User: Which surface of the target, an Mth938-like domain-containing protein from Pseudomonadota, does this nanobody cover?

Target: MDLSESVTKHPNIIKSAAADYCEFYHQIYRQSIIIPWDDAVESVKINDVSSLNTRLIKRLAKFNPEVILLATGERIVFPDTEILTPLIKNNIGFEVLDNQAAARTFNILMSEDRKVVCLMLIAD

Starting nanobody: QVQLVESGGGLVQAGGSLRLSCAASGFTVSDGSMRWYRQAPGKEREWVAAITAIDGITYYADSVKGRFTISRDNAKNTVYLQMNSLKPEDTAVYYCNVLLLLGPPPPGEYWGQGTQVTVSA

This is the structural model for those sequences.
Amino acid sequence: MDLSESVTKHPNIIKSAAADYCEFYHQIYRQSIIIPWDDAVESVKINDVSSLNTRLIKRLAKFNPEVILLATGERIVFPDTEILTPLIKNNIGFEVLDNQAAARTFNILMSEDRKVVCLMLIAD
Amino acid sequence: QVQLVESGGGLVQAGGSLRLSCAASGFTVSDGSMRWYRQAPGKEREWVAAITAIDGITYYADSVKGRFTISRDNAKNTVYLQMNSLKPEDTAVYYCNVLLLLGPPPPGEYWGQGTQVTVSA
Repeated sequence: MDLSESVTKHPNIIKSAAADYCEFYHQIYRQSIIIPWDDAVESVKINDVSSLNTRLIKRLAKFNPEVILLATGERIVFPDTEILTPLIKNNIGFEVLDNQAAARTFNILMSEDRKVVCLMLIAD
Repeated sequence: QVQLVESGGGLVQAGGSLRLSCAASGFTVSDGSMRWYRQAPGKEREWVAAITAIDGITYYADSVKGRFTISRDNAKNTVYLQMNSLKPEDTAVYYCNVLLLLGPPPPGEYWGQGTQVTVSA
């Protein structure tokens, strides 16, 4: 049984986020990213909701998360519901948040051992 | 079966207040993000407010921020929109909306029938 405090801080825990960045304890990103609960952070080239498509949503669904957080910058912007079809098939939850709130929600879900993926749209 | 029923609309003078209710059945209001939209005559439907499922975080359109408050009562399975400092431009049919992606109800976007709010000068 591993009770060490030092192993509870996953490298994907978010230190801070805003419309134009996401900062982890080891790195900062100034472009949009996919943040899985237990895999490497990936950069993506999309920076607004209008560029979302079902192919990207399928990519997020392939992580098999319990919930996807869509962080849309400073203000929430709801995507077209039709692109969310892959989530329907896989019983995956979905929330739209601003980037700061998404960072806090992501960290909370991580602390609860929940399988979460965050797509964070970051303005260049 | 999922159903959203709005109530509480009516005629009010500018500067007045109204509270809209959205009674939900067939799902639990904390299982999906609940939203209010409105549509004025001759205009496109616009988003007004939202409350998220996970943390109950609230969001508002700029045109209503500071005047409207969305809230959720899990015991009554109801979402509210408290509308204060009403203006004639708030005149519209107000709709409750939810997107459900988790069962057991069929996944999809659901709308209520709407409730009319009329703000006289």

Model: It covers the strand around E95, the neighbouring helices bearing I88 and T105, and a loop containing I76 and F78. Numbering runs sequentially along each chain, without an antibody scheme. All structures and binding outcomes here are computed, not measured. Each mutant is compared with the template, the best nanobody so far.

User: Verdict on E109N, in CDR3?

Model: Strongly detrimental, as predicted. The binder's E109 hydrogen-bonds to target T81, whereas the mutant has no reliable placement. Asparagine is shorter and uncharged, so it may be unable to sustain that bond.

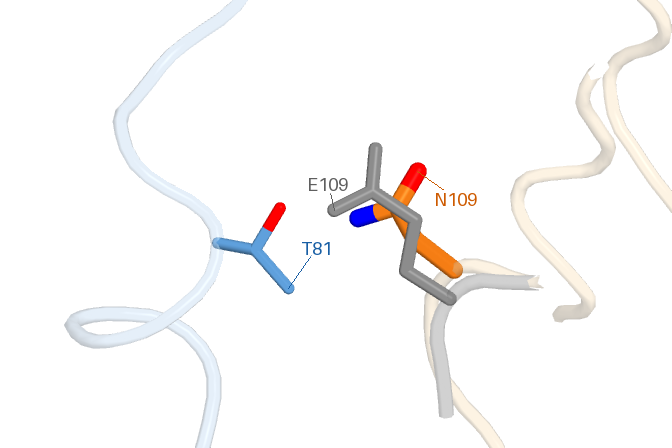
E109N overlaid on the template's pose near target T81, with the old side chain gray, the new one orange and target residues blue. Each close-up shows one of several predicted models, with close polar atoms joined by dashes; the text goes by what most predictions agree on, which may be fewer bonds.

User: Is the interaction likely to be reinforced by L101F, also in CDR3?

Model: No, likely undermined. The leucine rests against target L87, I88 and F94. Phenylalanine keeps those partners and adds L84 and G93, but the binder's L102 loses touch with target I92. The ring may displace its neighbour despite suiting this hydrophobic patch chemically.

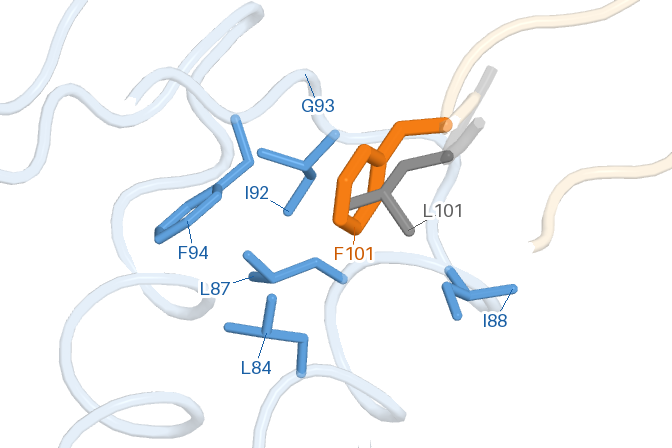
L101F among target L84, L87, I88, I92, G93 and F94.

User: Assume L99Y were introduced in CDR3. Is binding predicted to drop?

Model: Yes, predicted to drop sharply. The leucine only grazes target T81, L84 and F94, and with tyrosine the model finds no convincing complex. There may be too little room for a ring with a polar tip.

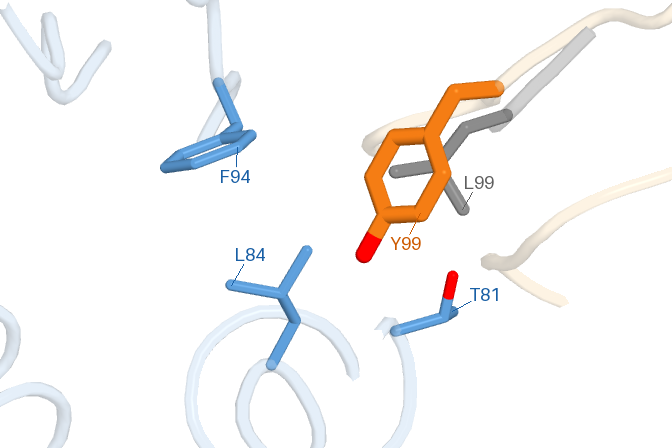
L99Y overlaid on the template's pose near target T81, L84 and F94.

User: Verdict on I54G/I57R, in CDR2?

Model: Predicted to be very detrimental, with the binding mode left uncertain. I54 lies against target E95 and forms a backbone hydrogen bond with it, while I57 brushes target L97, A101 and T105. Glycine may loosen the loop, or arginine may bring charge to a largely nonpolar spot; their effects cannot be separated.

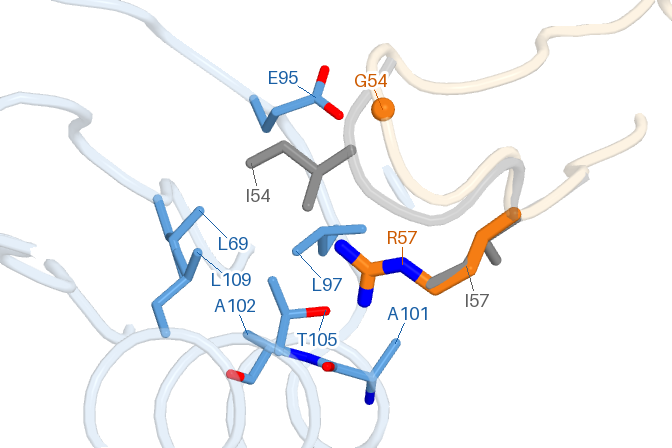
I54G/I57R overlaid on the template's pose near target E95, L97, A101 and T105.

User: Is the interaction likely to be reinforced by T52L/L101G?

Model: No, likely badly undermined, and no dependable arrangement emerges. T52, in CDR2, skims target E95, V96 and L97, where leucine could be too bulky. Glycine removes the side chain covering target L87, I88 and F94. Either change could be responsible.

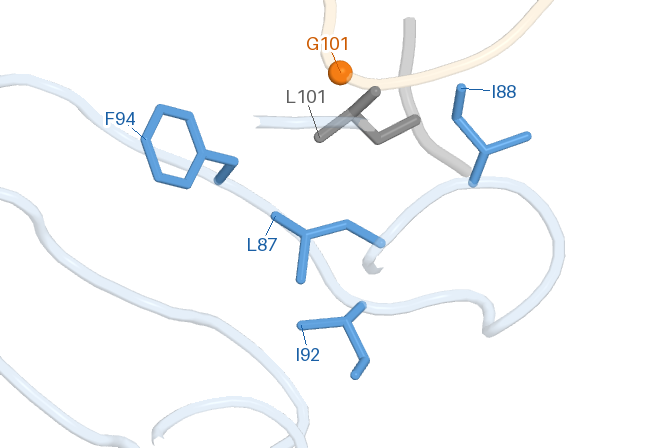
L101G beside target L87, I88, I92 and F94.

User: Assume A50P were introduced in CDR2. Is binding predicted to drop?

Model: Yes, a steep drop is predicted. The alanine makes glancing contact with target I76 and F78, and the mutant cannot be placed with confidence. Proline lacks a backbone NH and may distort the strand leading into the loop.

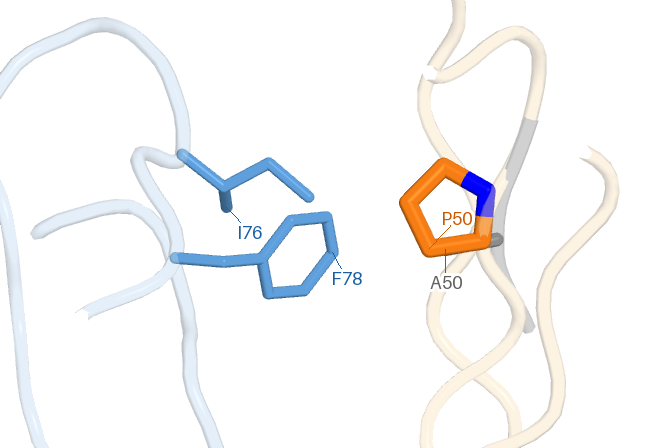
A50P overlaid on the template's pose near target I76 and F78.

User: Verdict on A53R/D55S, in CDR2?

Model: Highly detrimental in the prediction, which yields no trustworthy pose. A53 has a backbone hydrogen bond with target E95, and D55 just reaches target T105 and I108. Arginine might look suited to a glutamate, but its bulk could disturb that close approach. The serine may also contribute.

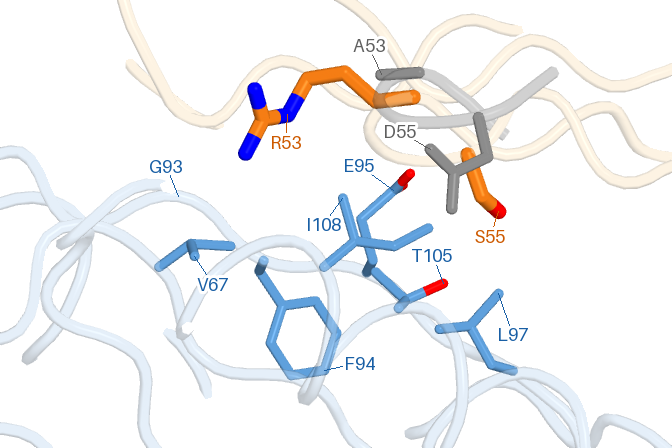
A53R/D55S overlaid on the template's pose near target E95, T105 and I108.

User: Is the interaction likely to be reinforced by S33N/T52S?

Model: No, likely much undermined, leaving the docking unresolved. S33, in CDR1, hydrogen-bonds to target E95, and T52 sits lightly on the same strand. Both replacements stay polar, but asparagine changes the reach and serine drops a methyl group. Shape may matter more than polarity here.

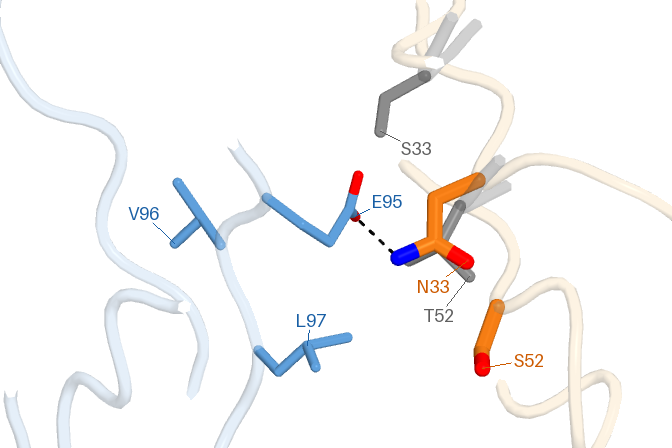
S33N/T52S beside target E95, V96 and L97.

User: Assume S33M/I57V were introduced. Is binding predicted to drop?

Model: No, it's predicted to rise. M33 trades serine's hydrogen bond to target E95 for nonpolar contact with target F78 and V96. V57 settles against target L97, which isoleucine only brushed, and the binder's I54 now meets target L109. Better hydrophobic packing plausibly outweighs the lost bond, though neither replacement can be credited alone. This mutant becomes the template.

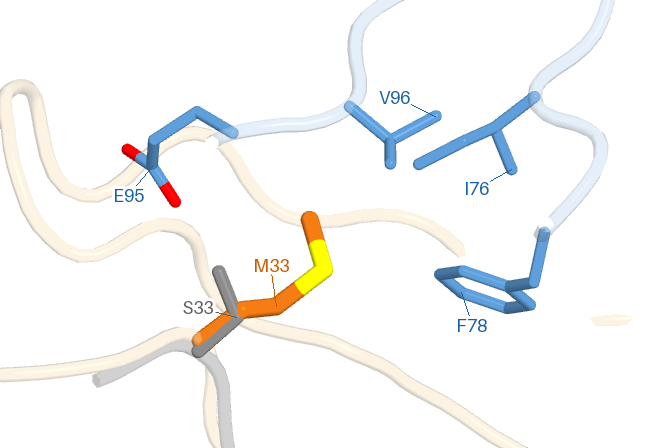
S33M beside target I76, F78, E95 and V96.

User: Verdict on R35N/D55M?

Model: Markedly detrimental, by prediction. R35, in CDR1, leans on target F78, while the shorter asparagine has no lasting partner. D55, which hydrogen-bonds to target T105 in this template, becomes a methionine that rests against it and makes a backbone hydrogen bond with target E95. The binder's T52 also gains a bond to E95. These gains apparently cannot offset losing the F78 contact, the T105 bond or both.

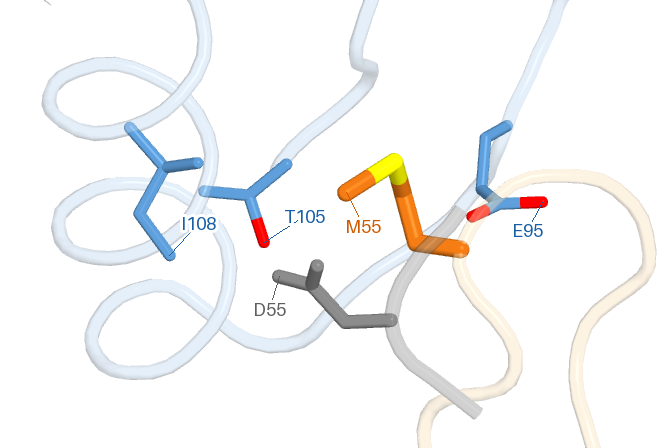
D55M beside target E95, T105 and I108.

User: Is the interaction likely to be reinforced by A53W/I54G?

Model: No, likely severely undermined, with no credible complex. Both template residues form backbone hydrogen bonds with target E95, and I54 also covers target T105 and L109. Tryptophan may crowd the strand, while glycine gives up that cover. Both mutants carrying I54G fare poorly, but neither isolates it.

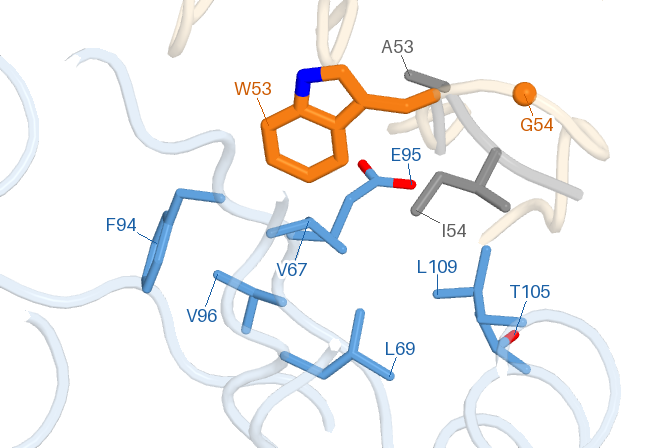
A53W/I54G overlaid on the template's pose near target E95, T105 and L109.

User: Assume L102V were introduced in CDR3. Is binding predicted to drop?

Model: No, it's predicted to rise. Leucine touches target N91, I92 and G93. Valine keeps N91 and I92, and the binder's G103 gains a backbone hydrogen bond with N91. The smaller side chain may let the loop sit closer. L102V joins S33M/I57V in the template.

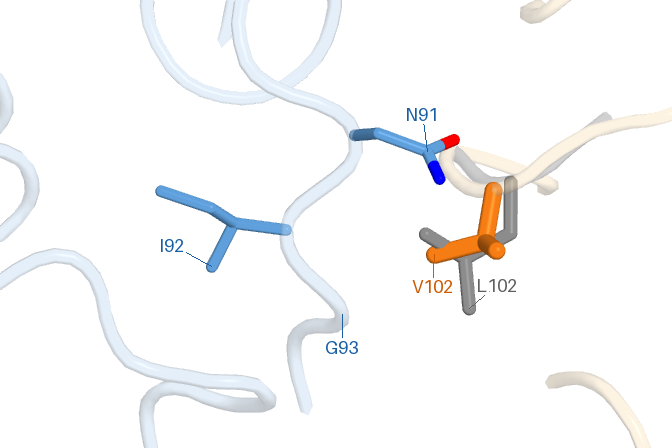
L102V beside target N91, I92 and G93.

User: Verdict on Y59F, in CDR2?

Model: Predicted to be heavily detrimental. Y59 nestles against target I76, L97 and D98, hydrogen-bonding to both the backbone and side chain of D98. Phenylalanine lacks only the hydroxyl, yet the pose becomes unreliable, which suggests that those bonds anchor the binder.

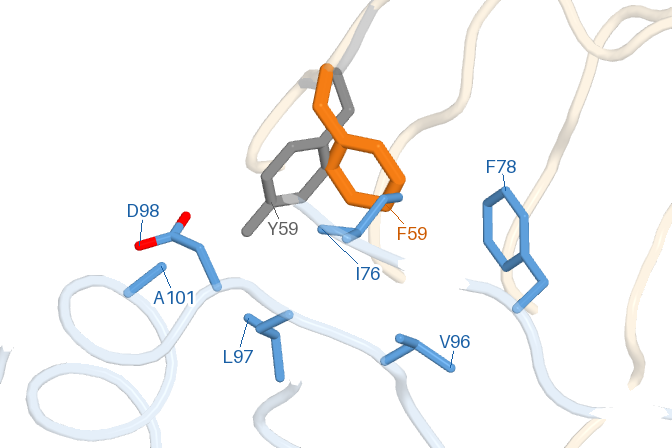
Y59F overlaid on the template's pose near target I76, L97 and D98.

User: Is the interaction likely to be reinforced by T52N?

Model: No, likely greatly undermined. In this template, threonine sits against target E95 and L97. Asparagine keeps both and adds a hydrogen bond to E95, so the contacts do not explain the loss. Threonine's compact, branched shape may matter, as the leucine and serine mutants would also allow.

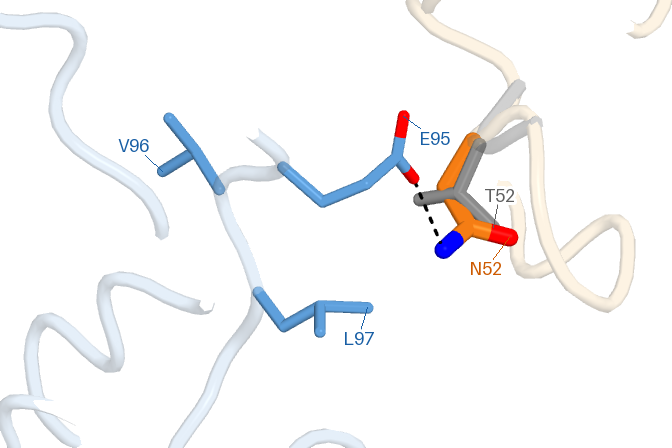
T52N beside target E95, V96 and L97.

User: Assume Y59A were introduced. Is binding predicted to drop?

Model: Yes, predicted to drop a long way, with no well-defined placement. Alanine removes both the hydroxyl that bonds to target D98 and the ring lying against target I76 and L97, presumably leaving a gap.

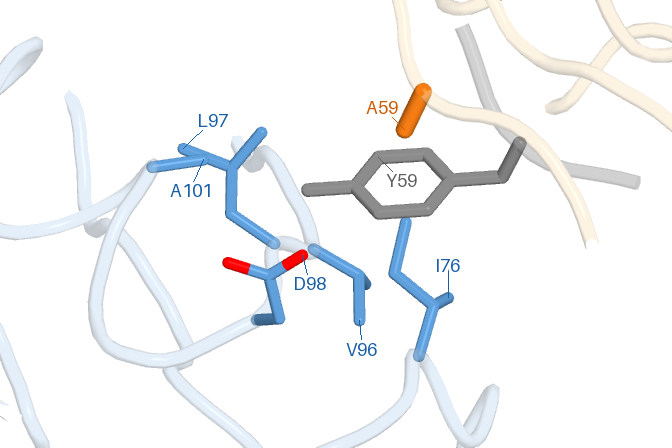
Y59A beside target I76, L97 and D98.

User: Verdict on Y59W/G103S?

Model: Deeply detrimental, the prediction says, and the complex is again uncertain. Tryptophan is larger and cannot reproduce tyrosine's hydroxyl bonds to target D98. Serine may restrict the backbone through which G103 bonds to target N91. The other Y59 mutants make tryptophan a suspect, but serine's share is unknown.

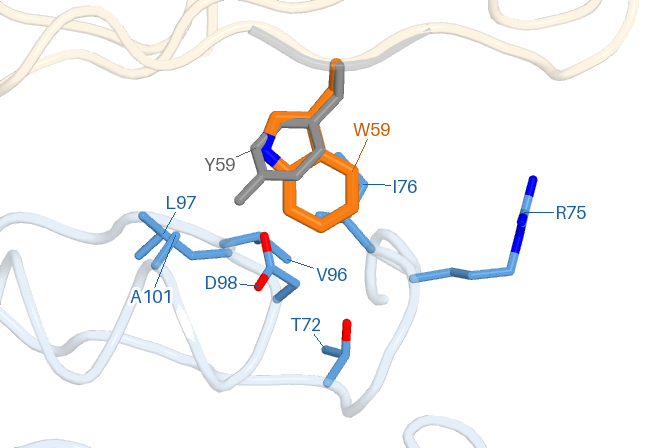
Y59W overlaid on the template's pose near target I76, L97 and D98.

User: Which design is best overall?

Model: The one carrying S33M/I57V/L102V, which is predicted to bind far better than the starting nanobody and has a confidently modelled interface.

Its sequence: QVQLVESGGGLVQAGGSLRLSCAASGFTVSDGMMRWYRQAPGKEREWVAAITAIDGVTYYADSVKGRFTISRDNAKNTVYLQMNSLKPEDTAVYYCNVLLLVGPPPPGEYWGQGTQVTVSA

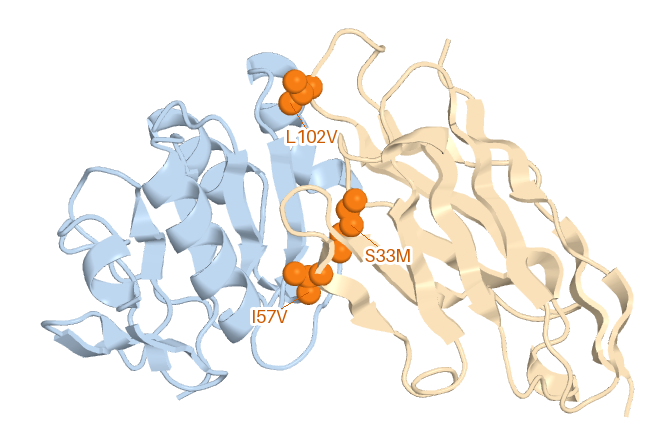
The whole final complex, with the target pale blue, the binder pale orange and side chains that differ from the start as orange spheres.

User: What does this target want from a binder?

Model: Along the target strand, the predictions favor backbone hydrogen bonds to E95 from the binder's A53 and I54, with a compact threonine at 52 and a hydrophobic side chain at 54 reaching target T105 and L109. Target D98 calls for tyrosine at 59, hydroxyl included. Around target F78, they favor the binder's M33, R35 and framework W47, with M33 supported only alongside V57, which finally rests on target A101. The binder's D62 adds a salt bridge to target R75, although its K65 puts a like charge nearby.

In CDR3, they favor moderate aliphatic side chains: leucine at 99 by target T81, leucine at 101 against target L87, I88 and F94, and valine at 102 by target N91 and I92. The binder's E109 and G103 supply hydrogen bonds to target T81 and N91, respectively.

They disfavor aromatic rings at 99 and 101, proline at 50 and asparagine at 52 or 109. Bulk at 53 and glycine at 54 or 101 also look risky, though these appear only in paired replacements. An added contact does not by itself mean stronger predicted binding.